Mutating a minibinder against archease

The target is the protein archease from a Deltaproteobacteria bacterium: MGYRLRDHTADVAIEVWGKDLPELFSEAAVALFSVIGEIERVEAKEERRIEAEGQGLEGVLVSWLNELLFIHDVEGMLFSRFGVKEVGDRWLRGWARGEVFDPERHVVLTPVKAVTYHGLYVKEEDGLWWAQVILDV

The starting design is an 84-residue minibinder: MSIIELLSDDTIEKIARYKLIIVKFRLDALEEGGEDDDSENVQKRKEFYKKLYELLNGGKIEEAIEFRNPEHVEYIVYLLLRSQ

Predicted starting complex, target first:
Amino acid sequence: MGYRLRDHTADVAIEVWGKDLPELFSEAAVALFSVIGEIERVEAKEERRIEAEGQGLEGVLVSWLNELLFIHDVEGMLFSRFGVKEVGDRWLRGWARGEVFDPERHVVLTPVKAVTYHGLYVKEEDGLWWAQVILDV
Amino acid sequence: MSIIELLSDDTIEKIARYKLIIVKFRLDALEEGGEDDDSENVQKRKEFYKKLYELLNGGKIEEAIEFRNPEHVEYIVYLLLRSQ
Repeated sequence: MGYRLRDHTADVAIEVWGKDLPELFSEAAVALFSVIGEIERVEAKEERRIEAEGQGLEGVLVSWLNELLFIHDVEGMLFSRFGVKEVGDRWLRGWARGEVFDPERHVVLTPVKAVTYHGLYVKEEDGLWWAQVILDV
Repeated sequence: MSIIELLSDDTIEKIARYKLIIVKFRLDALEEGGEDDDSENVQKRKEFYKKLYELLNGGKIEEAIEFRNPEHVEYIVYLLLRSQ
């Protein structure tokens, strides 16, 4: 009797793009939390301020997503809106807005086990910024 | 009344095993590198997941399940029930 989620043989690749780095990083967060749940059911009631540090744009991106997962793990929050105020190859400052999980209103889809470095990139091409992040689910 | 008080011992044990799996993945990702180990934020995450791992692995299941906010317990219960 019982169930469990399958281990790390299942991956979800997210690819995002934006006109600049703040938009790119915000879309990556939207994608992450859209994998986790139905983001449209999450009200942006409470804000959390996020500071992340890393080496290079890819490192900062991973740190950004991991800080969000940390708050998700610690506070049981789901997020639906994100903003990045400052981002560079060493540091990010932003925010996320959402609410504590409510089993009456929220739908969870796929828990994310890890944000991986496999296939990770951030690049500027054809006047847009692009990123790929592979999630272990 | 806490939702944990409504749960069977079997369900509590399943929640604890699920949390242990997630915590192991979080810790493994942190140890693979890529993030700045000197970062205060990275150290905070590492310390939190290590403490949670110790509670789970040491058999302090109820303490581990409620290690911070009971809403996280409701989230895990939701995931377990959804898979049925």

The site centres on a target helix that carries polar Asn66, acidic Glu67 and Asp73, and nonpolar Phe70 and Val74. Nearby, the target offers a hydrophobic patch around Phe101 and Val108, and accessible backbone in the stretch from Val112 to Tyr117. The binder meets these surfaces with helices 1, 2 and 4 and adjoining loops.

All structures and changes in binding described here come from computation, and none is measured. Each round mutates the incumbent, meaning the best binder so far.

Round 1. Problem: Arg82, in binder helix 4, lies against target Val108 and Leu109 and hydrogen-bonds to their backbone. Is binding lower or higher after R82L? Solution: Neither; it is predicted to be essentially the same, and the starting design stays. Leucine only grazes target Val108, while elsewhere binder Phe25 reaches target Asp136 and binder Arg68 slips off target Val74. The arginine's hydrogen bonds appear dispensable.

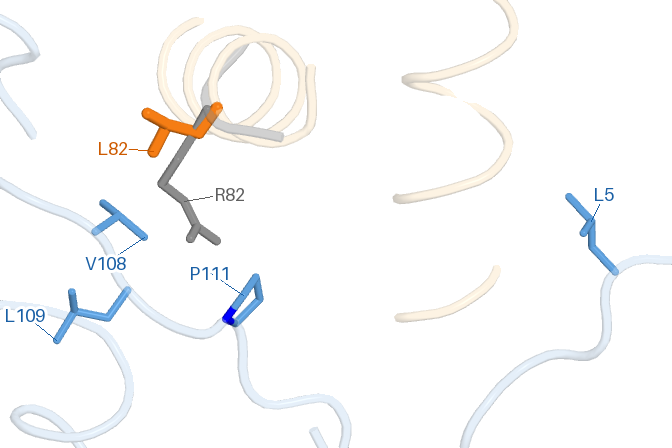
R82L near target Val108 and Leu109, with the old side chain gray, the new one orange and target residues blue. Each close-up shows one of several predicted models, with close polar atoms joined by dashes; some don't hold up in repeat predictions, and the text doesn't count them.

Round 2. Problem: Leu79, also in binder helix 4, rests on target Val108 and Pro111. If you try L79M, what outcome do you anticipate? Solution: Essentially no predicted change, so Leu79 remains. Methionine touches the same residues, although binder Arg82 loses its hydrogen bond to target Leu109. Either hydrophobic side chain seems to suit this spot.

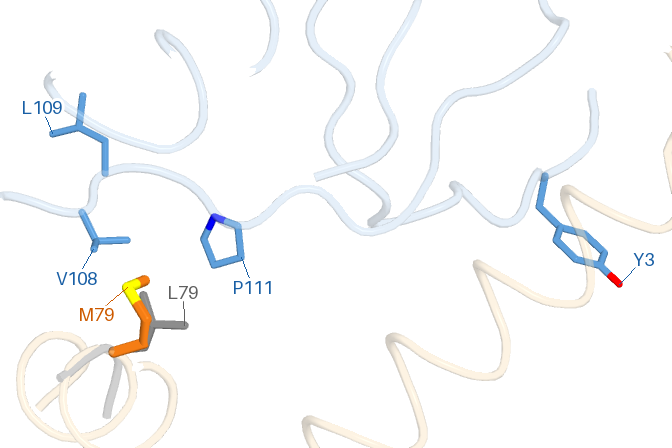
L79M beside target Val108, Leu109 and Pro111.

Round 3. Problem: In binder helix 2, Arg45 forms a salt bridge with target Glu67 and lies along Asn66 and Phe70. Binder Tyr49 touches target Phe70 and hydrogen-bonds to Asp73. Is R45M+Y49L tolerated without loss of affinity? Solution: No, predicted affinity falls sharply, and the pair is dropped. The variant cannot be placed reliably on the target. Removing polar partners for the target's acids is a plausible cause, but the two mutations cannot be judged separately.

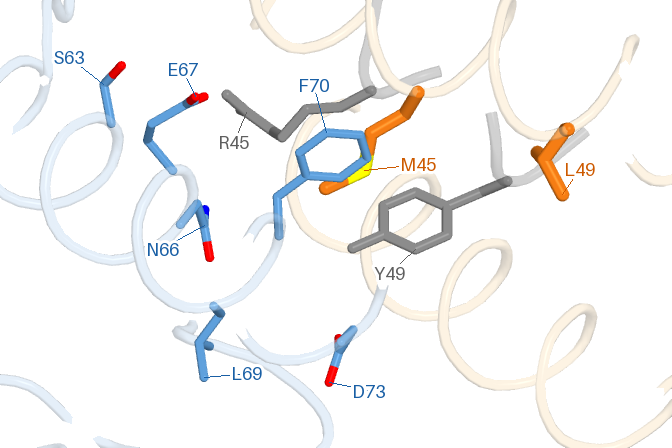
R45M+Y49L with target Glu67, Phe70 and Asp73.

Round 4. Problem: Tyr18, in binder helix 1, brushes target Pro111, while binder Arg45 and Tyr49 pair with target Glu67 and Asp73. Is binding lower or higher after Y18K+R45L+Y49I? Solution: Much lower in the prediction, and the incumbent stands. The new contacts are uncertain. Leucine and isoleucine cannot hydrogen-bond to the acids, which may explain the loss, though the lysine could also contribute.

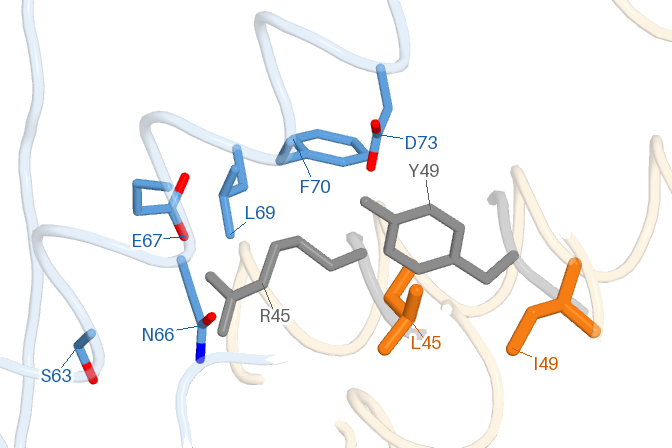
R45L+Y49I overlaid on the earlier design's pose, near target Glu67, Phe70 and Asp73.

Round 5. Problem: Binder Arg68, in a loop, touches target Val74 and hydrogen-bonds to its backbone, and binder Arg45 spans target Asn66, Glu67 and Phe70. What do you anticipate from R45G+R68A? Solution: A large decline in computed binding, so neither mutation is kept. No dependable bound structure emerges. Both long side chains are gone, and glycine may also loosen helix 2.

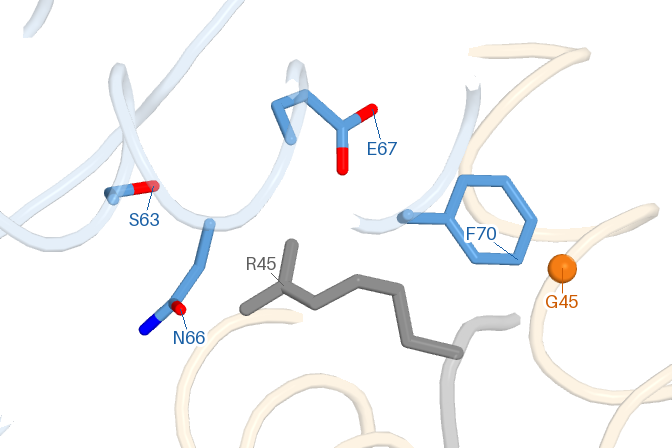
R45G facing target Asn66, Glu67 and Phe70.

Round 6. Problem: Glu35, in the loop after binder helix 1, touches target Val62 and hydrogen-bonds to target Ser63, Asn66 and, through its own backbone, Tyr117. Is E35D tolerated without loss of affinity? Solution: No, predicted affinity drops, and Glu35 stays. The variant's placement is uncertain. Aspartate keeps the charge but is one carbon shorter, so reach probably matters here.

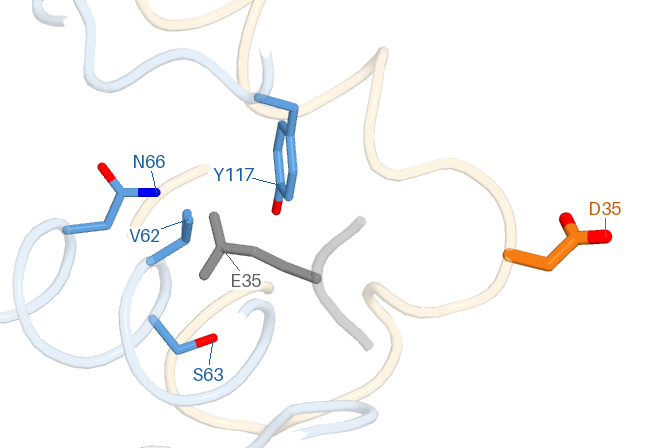
E35D overlaid on the earlier design's pose, among target Val62, Ser63, Asn66 and Tyr117.

Round 7. Problem: Phe25, in binder helix 1, leans on target Lys113, and binder Tyr49 engages target Phe70 and Asp73. Is binding lower or higher after F25W+Y49L? Solution: It is predicted to be far lower, and the pair is discarded. Without a trustworthy complex, crowding by tryptophan and loss of the tyrosine's hydrogen bond both remain possible causes.

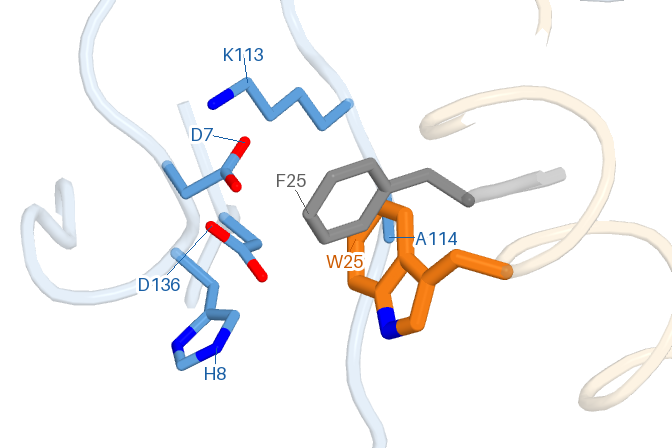
F25W overlaid on the earlier design's pose, near target Lys113, Ala114 and Asp136.

Round 8. Problem: Binder Arg45 both covers target Phe70 and pairs with Glu67. What do you anticipate from R45F alone? Solution: A steep decline in modelled binding, leaving the incumbent in place. The new contacts cannot be established, but this round isolates position 45. A rigid, nonpolar ring probably fits poorly beside the charge of target Glu67.

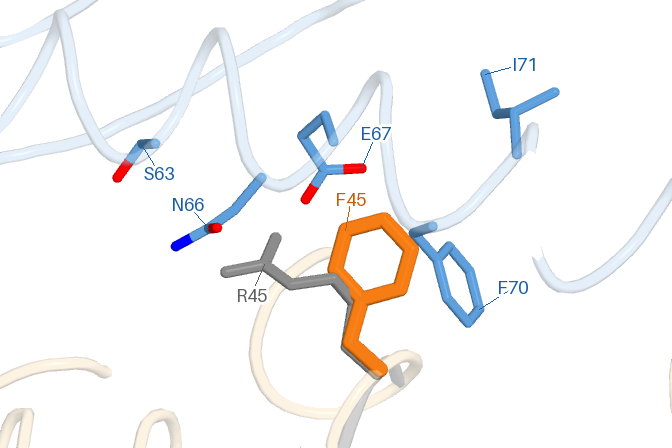
R45F overlaid on the earlier design's pose, beside target Glu67, Phe70 and Ile71.

Round 9. Problem: Binder loop residue Asp36 sits near the like charge of target Glu53, and binder Arg45 forms its salt bridge with target Glu67. Is D36F+R45Q tolerated without loss of affinity? Solution: Yes, with predicted affinity about unchanged, though the pair is not adopted. Glutamine hydrogen-bonds to target Glu67 and still touches Asn66 and Phe70, while phenylalanine settles against target Glu58, Gly59 and Tyr117. Binder Gly33, Glu35 and Ser39 lose hydrogen bonds to target Tyr117, Asn66 and Glu53, respectively. A neutral donor may suffice at position 45, unless D36F is masking a cost.

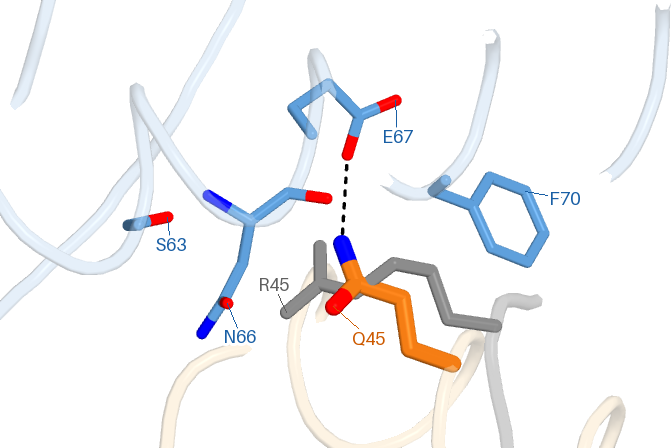
R45Q with target Asn66, Glu67 and Phe70.

Round 10. Problem: Arg26, in binder helix 1, forms a salt bridge with target Asp73 and hydrogen-bonds to the backbone of target Val112 and Lys113. In helix 4, binder Tyr75 and Tyr78 cover target Phe101 and Val108, and the former hydrogen-bonds to target His72. Is binding lower or higher after R26L+Y75Q+Y78F? Solution: Far lower by prediction, so none is kept. No reliable binding arrangement is found. Losing the arginine's network or the ring at position 75 could each be responsible.

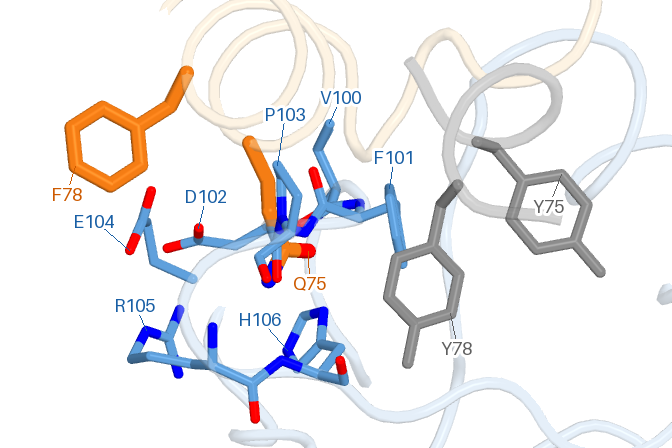
Y75Q+Y78F overlaid on the earlier design's pose, near target Val100, Phe101 and Pro103.

Round 11. Problem: Ala29, in binder helix 1, makes only glancing contact with target Ala114. If you try A29S, what do you anticipate? Solution: An improvement in predicted binding, and this variant becomes the incumbent. Serine just reaches target Val115, and binder Arg68 eases away from target Val74. These contacts do not explain the gain.

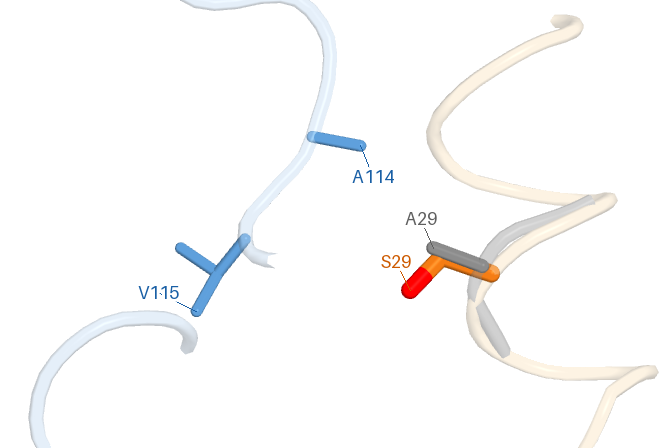
A29S beside target Ala114 and Val115.

Round 12. Problem: Binder Phe25 now lies against target Lys113 and Asp136, and binder Tyr78 against target Phe101 and Val108. Is F25G+Y78T tolerated without loss of affinity? Solution: Yes, and predicted affinity even improves, so both carry forward. Threonine keeps the tyrosine's partners, while glycine skims target Lys113 and Ala114. Binder Ile21 now meets target Lys113, and binder Ser29 hydrogen-bonds to target Asn66 and the Val115 backbone, although binder His72 loses its bond to the backbone of target Asp73. Removing bulk may let helix 1 seat better, but neither mutation is tested alone.

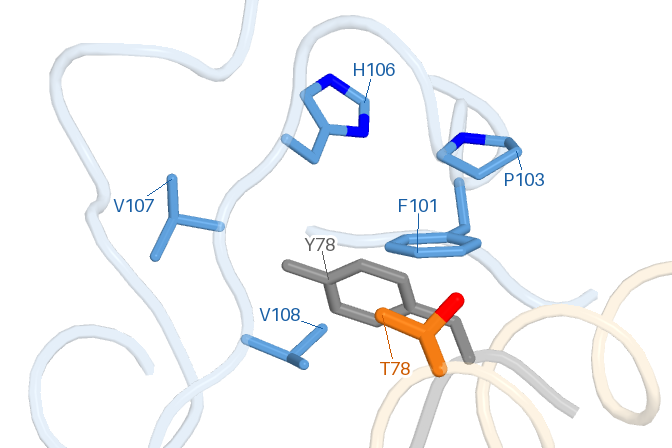
Y78T near target Phe101 and Val108.

Round 13. Problem: Binder Arg26 touches target Leu69 while bonding to target Asp73, Val112 and Lys113. Glu32, also in binder helix 1, rests on target Tyr117 and hydrogen-bonds to its backbone. Is binding lower or higher after R26V+E32M? Solution: Computed binding is much lower, and the incumbent holds. The bound geometry is unresolved. Neither new side chain can reproduce the polar bonds, which likely accounts for the loss.

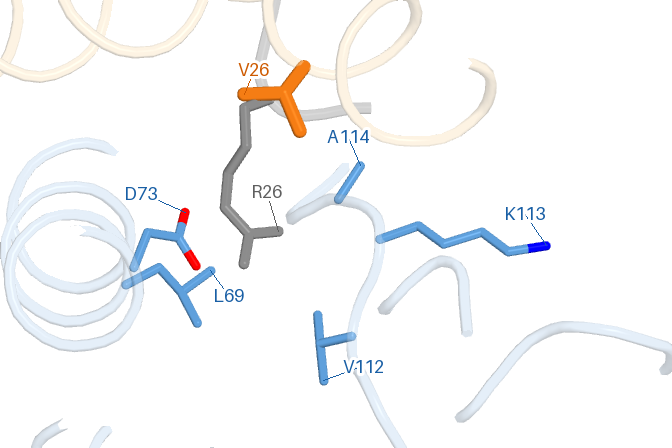
R26V overlaid on the earlier design's pose, with target Leu69, Asp73, Val112 and Lys113.

Round 14. Problem: Ile21, in binder helix 1, contacts target Lys113. What do you anticipate from I21V? Solution: Essentially no change in expected binding, so Ile21 stays. Valine appears large enough to keep that contact, and binder Glu74 parts from target Phe101 at no evident cost.

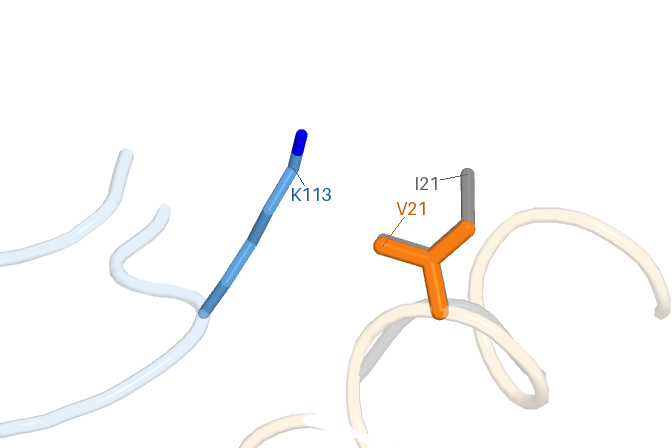
I21V next to target Lys113.

Round 15. Problem: Phe48, in binder helix 2, covers target Phe70 and Val74, while binder Tyr49 touches target Phe70 and bonds to Asp73. Is F48L+Y49E tolerated without loss of affinity? Solution: No, a large loss is predicted, and both rings are retained. The modelled complex is too uncertain to interpret. The pair probably reduces aromatic packing and puts a repelling charge beside target Asp73.

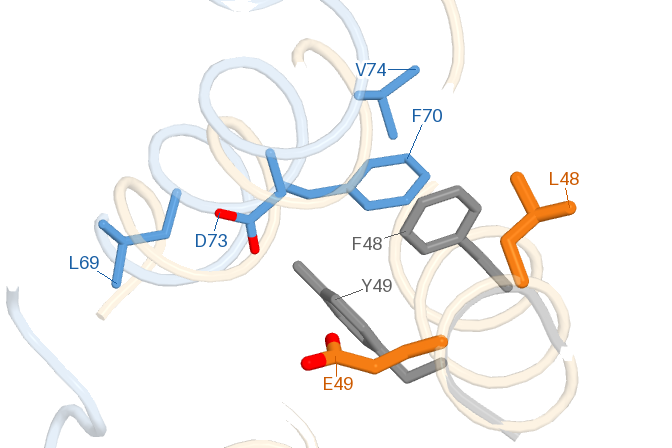
F48L+Y49E overlaid on the earlier design's pose, facing target Phe70, Asp73 and Val74.

Round 16. Problem: In the loop before helix 4, binder Arg68 now only brushes target Val74, while binder Asn69 touches that valine and hydrogen-bonds to the backbone of target Asp73. Ser83, in binder helix 4, has no lasting target contact. Is binding lower or higher after R68S+N69S+S83N? Solution: It is predicted to be much higher, making this the incumbent. Binder Ser68 sits against target Val74. Binder Ser69 forms a backbone-to-backbone hydrogen bond with that valine, touches target Glu75 and bonds to its backbone. Binder His72 regains its bond to target Asp73, while binder Asn83 makes no steady contact. Smaller side chains may let the loop fit more closely, though no single mutation can be credited.

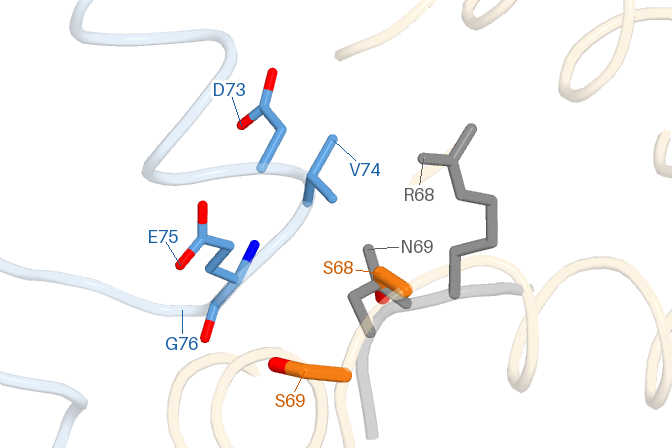
R68S+N69S along target Asp73, Val74, Glu75 and Gly76.

The best design overall carries F25G+A29S+R68S+N69S+Y78T+S83N. Its interface is modelled with confidence, and it is predicted to bind far better than the start.

Its sequence is: MSIIELLSDDTIEKIARYKLIIVKGRLDSLEEGGEDDDSENVQKRKEFYKKLYELLNGGKIEEAIEFSSPEHVEYIVTLLLRNQ

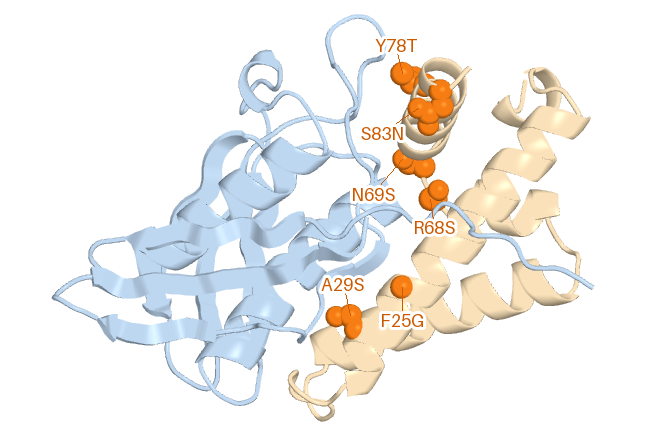
The final complex, with the target pale blue, the binder pale orange and side chains that differ from the start as orange spheres.

The predictions favor a binder that gives the target's acidic helix polar partners while covering its nonpolar residues. Binder Arg26 and Tyr49 serve target Asp73, binder Arg45 serves target Glu67, and binder Phe48 covers target Phe70 and Val74. Of these positions, only 45 is tested alone, and glutamine may also work there. Binder position 35 favors the reach of glutamate.

Small residues are favored elsewhere on the binder: serine at 29, glycine at 25 together with threonine at 78, and serines at 68 and 69, introduced alongside Asn83. Binder Tyr75 and Leu79 cover the hydrophobic patch, and positions 21, 79 and 82 accept the nonpolar replacements tried. The predictions argue against shortening binder Glu35, making position 45 nonpolar, or using combinations that remove binder Arg26 or Tyr49.